Scientist: The target is a transcriptional coactivator p15 (PC4) C-terminal domain-containing protein from unclassified Elusimicrobiota: MNSTLVDKVVKNKLEEIWVSALRNNLVDIRIYFYFPNQPEPKPTKKGIWISFKHIPKLIQAFEKLIANPEALVDVELKSDKKSQLRTYSAKYDNKNLVHIRQFYLKAGEFAPGRGIAFPLDVLPRMIEALKKAAPLDGKV

The starting nanobody, numbered sequentially like the target, is: QVQLQESGGGLVQAGGSLRLSCAASGSIANAKWVGWYRQAPGKQREFVAISSGDLILYAGSVKGRFTISRDNAKNTVYLQMNSLEPEDTAVYYCNVYISGRLYWGQGTQVTVSA

Folding the sequences together gives this model.
């Protein structure tokens, strides 16, 4: 067992973001996709494991972003010599996307790795999902 | 283009109540969210309350005291503020996020005296 589903957040017609509490004090945040003629969506490679200890700072970053949605936000949730966990906003095709993404040191520069992205209009429900997850720290 | 106008601010004693209104010049029925925010002197703007579909979020500092609501037929968003405290003193702004765009009001001053 390995996980407790906390919340499902609709991203678009075919995708949801599932937030799950895992053993070892991790939260899984992952895109699930609805394939044709299937009753349940399936997990995709677009996802990230985040330690529960970083969830409060992630919520805080999202609350700041929702108060100033046109501002560029880039918050480093965790860093060591070889990797950074960041949440940030970026424009893509004239739409604001919110990212949660691991970066890895490659050839002297940090390059994006695994993570998720979602449009700004999903942000209120993501804040709620993370607030539901935060109290589960140490309880799965 | 949607234009927003807040009203209902003013001076109130601590423990009192105010109701803010935000009138929109066009339909807000399809807004992805409607919200209230505030900015006190020398501080960054913070969210107060957001309504998005069936979800309502409140800032921790106002939960239980403030209530956001809206009337889509009147294109109006409301903030009922009860049990006001001096720390609630700020300019209050509404916004709507509709059709991928944010629209902001001009703000209304709320001053809570001890």

Colleague: All structures and outcomes here are predictions, with no binding measurements behind them.

Scientist: Does L57F/Y58R/Y97S push affinity up or down?

Colleague: Up, in the predictions, so this becomes the template. In CDR2, F57 trades leucine's contact with target E128 for I66 while keeping P124 and I127, a greasy patch suited to a ring. R58 finds no steady partner. In CDR3, S97 hydrogen-bonds to target D121, whereas tyrosine lay against L120. No single mutation can take the credit.

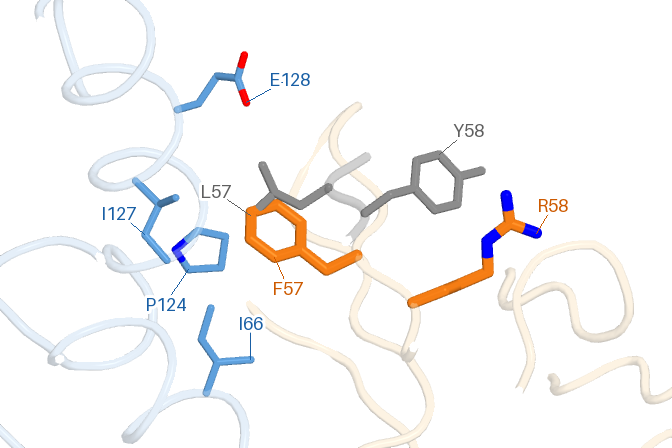
L57F/Y58R beside target I66, P124, I127 and E128, with old side chains gray, new ones orange and target residues blue. Dashes in these pictures mark polar contacts in a single prediction; some don't hold up in repeat predictions, and the text doesn't count them.

Scientist: Would K32S/G53L/G100P be a stronger or weaker candidate?

Colleague: Much weaker, as modelled. In CDR1, S32 hydrogen-bonds to target D121 but gives up V10, and L53 in CDR2 makes no lasting contact. In CDR3, G100's backbone bonded to target N96 and D121; proline, lacking an amide hydrogen, only rests against K95 and P119.

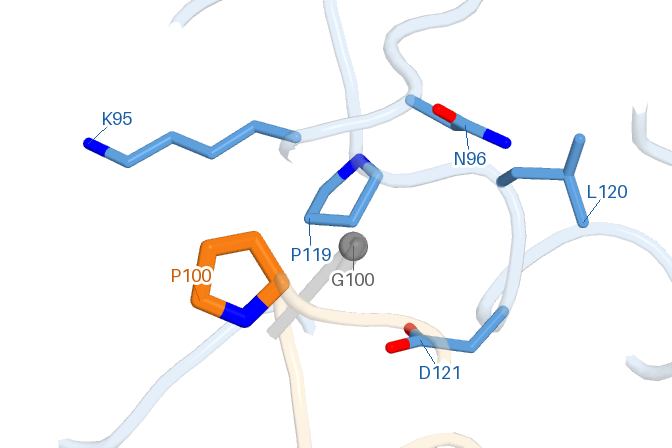
G100P with target K95, N96, P119, L120 and D121.

Scientist: Is G100K alone harmful or helpful to the complex?

Colleague: Very harmful, by prediction. Lysine also settles against target K95 and P119 and forfeits glycine's backbone bonds. Its binder neighbours suffer too: S99 lets go of target D121, and R101 of K95. I infer that the loop needs glycine's small size or flexibility to bring its backbone close.

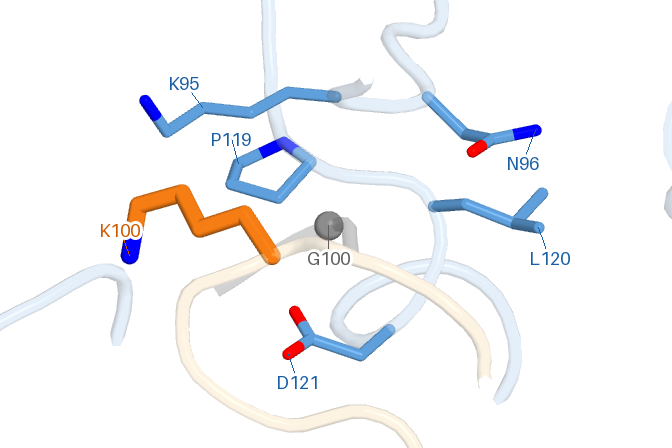
G100K with target K95, N96, P119, L120 and D121.

Scientist: Should K32T/L55I/S97L go into affinity maturation?

Colleague: No; it's predicted to undermine binding badly. T32 loses target V10, while I55 in CDR2 adds P124 to R125 and E128. L97 reaches target L120 but cannot hydrogen-bond to D121, and binder W33 loses D121 and P124. The new packing may not repay that disruption.

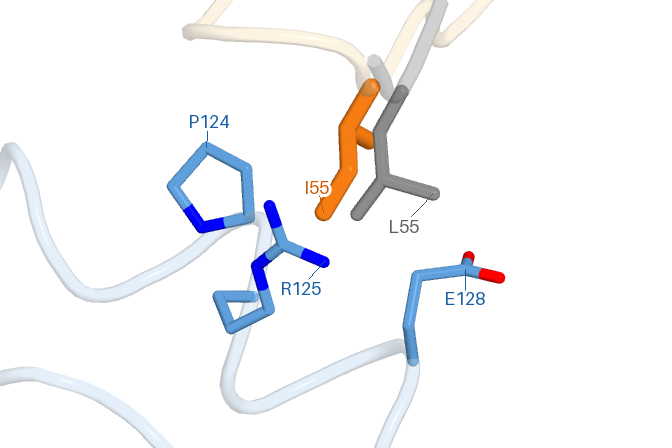
L55I with target P124, R125 and E128.

Scientist: What's your opinion on D54N/L55V/F57V: affinity up or down?

Colleague: Sharply down, the predictions say. Neutral N54 gives up aspartate's salt bridge to target R125. V55 trades target E128 for P124, and V57 merely grazes P124, leaving I66 and I127. CDR2 loses both charge pairing and hydrophobic cover, and either could matter.

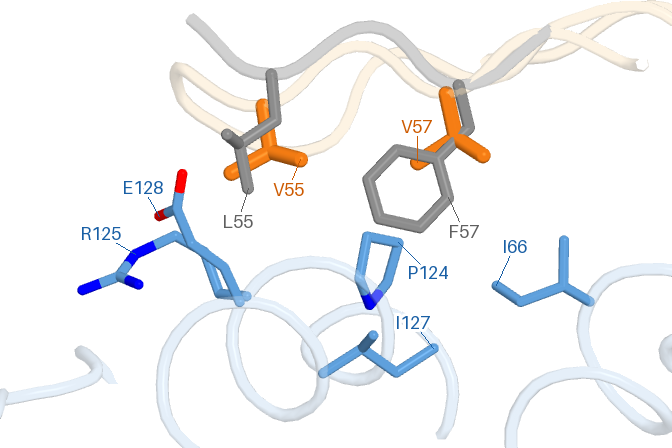
L55V/F57V with target I66, P124, R125, I127 and E128.

Scientist: Would L55F make a stronger or weaker binder?

Colleague: Weaker, as computed. The ring lies against target R125 and E128 just as leucine does, but binder F57 loses target I66. The extra bulk finds no new partner and may nudge its neighbour.

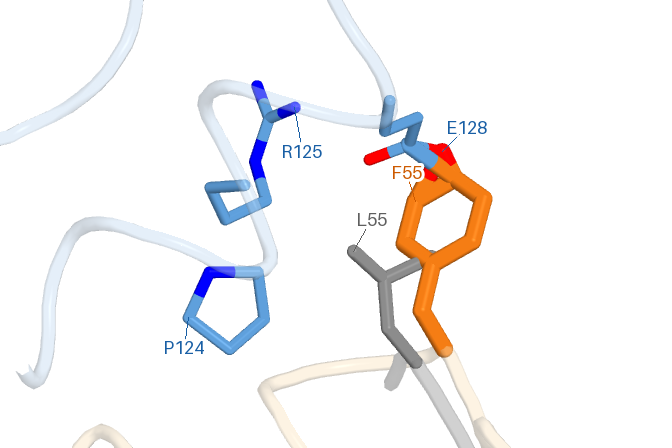
L55F with target P124, R125 and E128.

Scientist: Is K32M harmful or helpful?

Colleague: Harmful, in the model. Methionine keeps target D121 and exchanges V10 for V122, while binder L102 picks up target N96. Those contacts don't clearly explain the drop, though lysine's positive charge may suit the acidic D121 nearby.

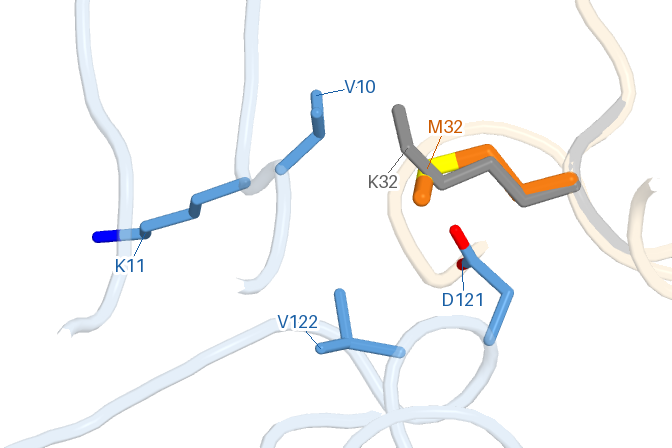
K32M with target V10, K11, D121 and V122.

Scientist: Does I98Y/G100P/L102D belong in a maturation round?

Colleague: No; predicted binding is far poorer, and the variant has no reliable placement on the target. In the template's CDR3, I98 only brushes target D121, G100 makes its backbone bonds, and L102 lies against P69, E70 and L120. Besides losing glycine, this could put a negative charge beside target E70.

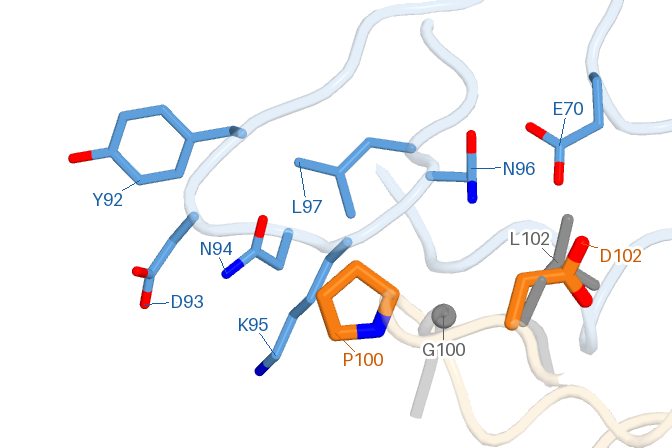
G100P/L102D laid onto the template's pose, with target E70, D93, N94, K95 and N96.

Scientist: Which way does S97N move affinity?

Colleague: Up, by prediction, and it becomes the template. Asparagine stays against target D121 and also reaches L120. Yet serine's hydrogen bond goes, as do binder G100's bond to D121 and F57's contact with I66. A slightly longer polar side chain may fill the space better, but the contacts don't fully explain the gain.

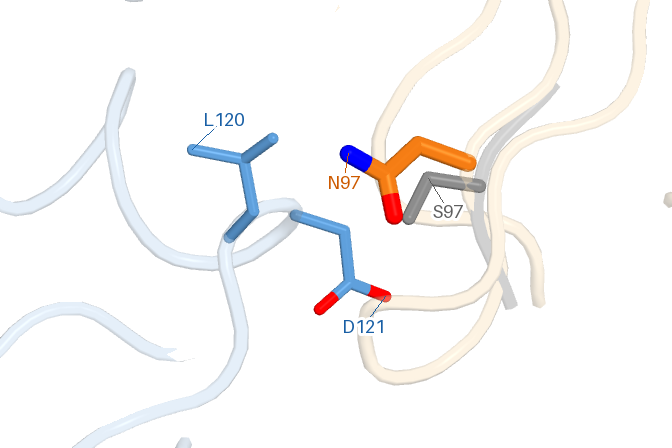
S97N with target L120 and D121.

Scientist: Is I50T/S99Y/L102M a stronger or weaker candidate?

Colleague: Far weaker in the predictions, with no dependable binding geometry. In the template, CDR2's I50 covers target I66 and P124, S99's backbone bonds to D121, and L102 meets P69, E70 and L120. Threonine offers less hydrophobic surface, tyrosine could crowd the loop, and methionine changes the fit, but their effects can't be separated.

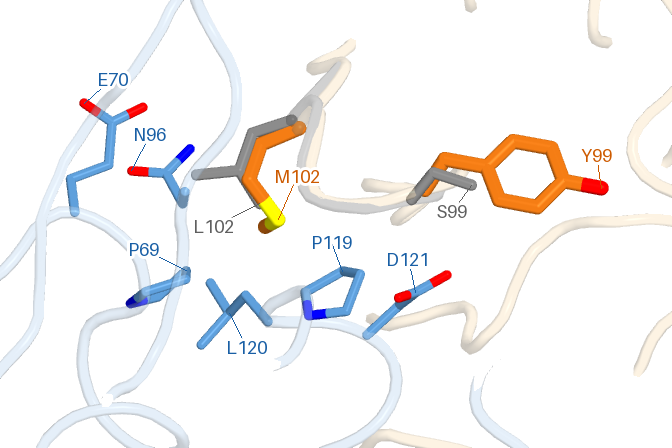
L102M/S99Y laid onto the template's pose, with target P69, E70, N96, P119, L120 and D121.

Scientist: Does N97E/R101N/L102N harm or help the complex?

Colleague: It's predicted to do severe harm, leaving the binding position uncertain. In CDR3, R101 had a salt bridge to target D93 and a hydrogen bond to its backbone; asparagine cannot supply that charge. E97 might repel target D121, and N102 replaces a greasy contact to P69 and L120 with a polar group.

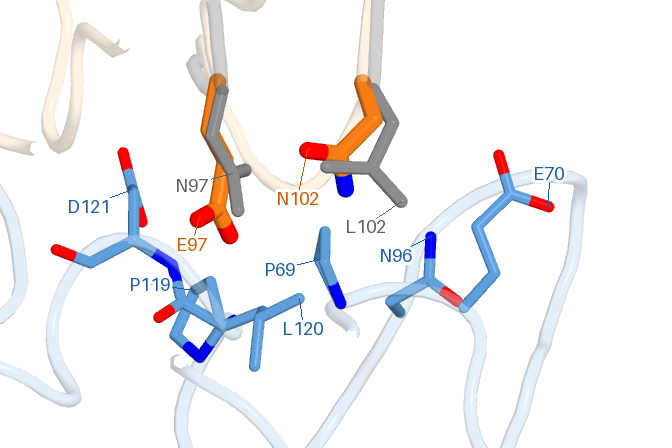
L102N/N97E laid onto the template's pose, with target P69, E70, N96, P119, L120 and D121.

Scientist: Should D54S/L55V/S99P be taken into maturation?

Colleague: No; expected binding falls steeply, and no convincing complex emerges. S54 lacks the charge that paired with target R125, and V55 is shorter than the leucine that reached E128. Proline may also distort CDR3 where S99's backbone bonded to target D121.

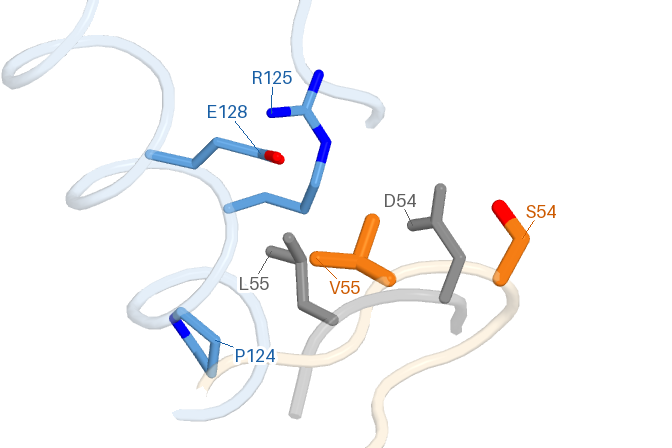
L55V/D54S with target P124, R125 and E128.

Scientist: Do you expect G53D/N97W/G100E to raise or lower affinity?

Colleague: Lower it greatly, as computed, with no trustworthy arrangement on the target. G53 hardly met target R125, so D53's role is unclear. Tryptophan may be too large where N97 sat against target L120 and D121, and E100 removes the glycine that bonded to N96.

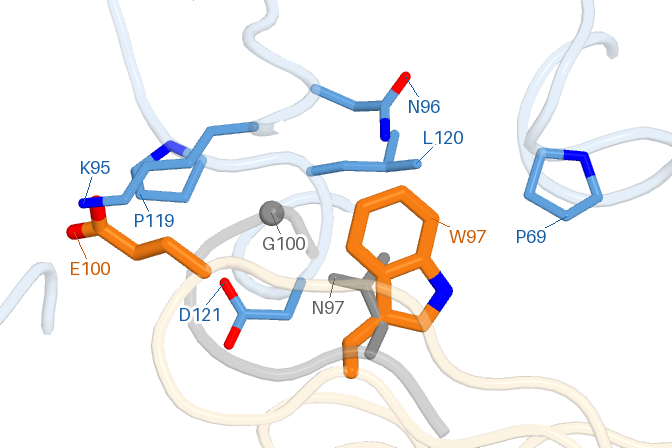
G100E/N97W laid onto the template's pose, with target P69, K95, N96, P119, L120 and D121.

Scientist: Would S52I be stronger or weaker?

Colleague: Much weaker by prediction; this mutation alone leaves the model unsure how the nanobody sits. S52 in CDR2 rests against target P124, and I suspect there is little room for a larger side chain without disturbing the loop.

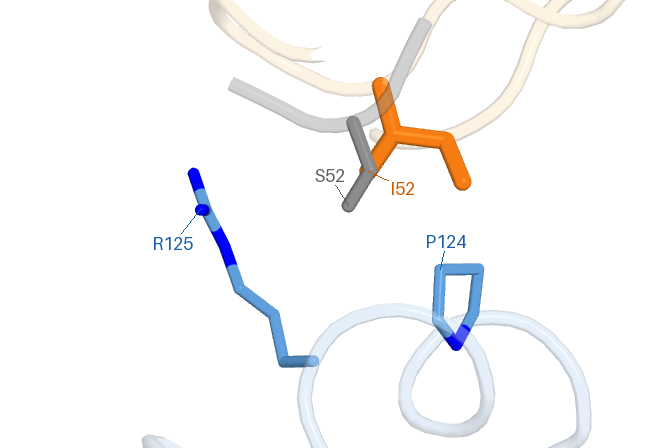
S52I with target P124 and R125.

Scientist: And is S52F/N97F/S99N harmful or helpful?

Colleague: Very harmful, as modelled. F52 spreads from target P124 onto D121, V122 and R125, and F97 adds P69. However, N99 loses the backbone bond to target D121 and only skims K95. Binder D54 loses its salt bridge, and K32 leaves target V10 and D121. The rings may gain contact by displacing better interactions.

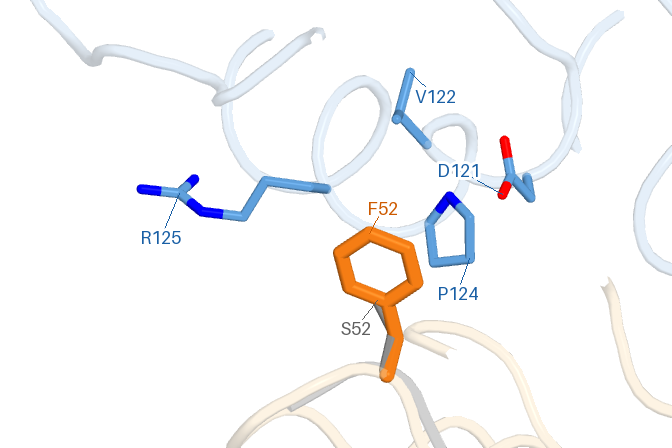
S52F with target D121, V122, P124 and R125.

Scientist: Which design comes out best overall?

Colleague: The one carrying L57F/Y58R/Y97N relative to the start, with far better predicted binding and a confidently modelled interface: QVQLQESGGGLVQAGGSLRLSCAASGSIANAKWVGWYRQAPGKQREFVAISSGDLIFRAGSVKGRFTISRDNAKNTVYLQMNSLEPEDTAVYYCNVNISGRLYWGQGTQVTVSA

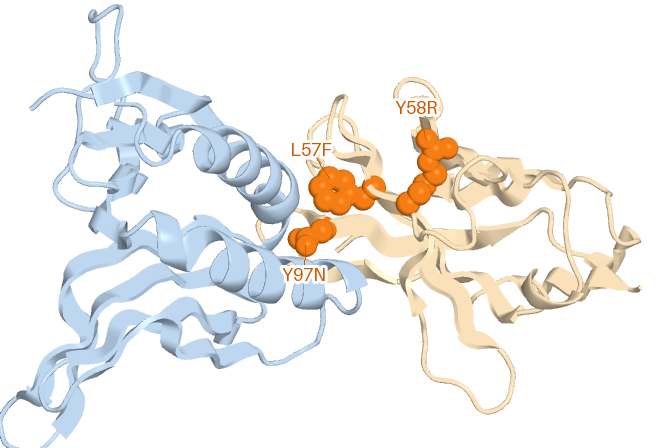
The whole final complex, with the target pale blue, the binder pale orange and side chains that differ from the start as orange spheres.

Scientist: So what does this target want from a binder?

Colleague: The predictions favor hydrophobic cover over target I66, P69, L120, P124 and I127, supplied by binder W33, F47, I50, F57 and L102. Around that lie salt bridges from binder D54 to target R125 and R101 to D93, plus backbone bonds from binder S99 to target D121 and G100 to N96.

Single mutations give the clearest evidence, favoring glycine at binder position 100, small serine at 52, lysine over methionine at 32, leucine over phenylalanine at 55, and asparagine over serine at 97. Combined mutations suggest, less firmly, avoiding lost salt bridges, prolines in CDR3, acids near target D121 or E70, and bulk at binder 97 or 99.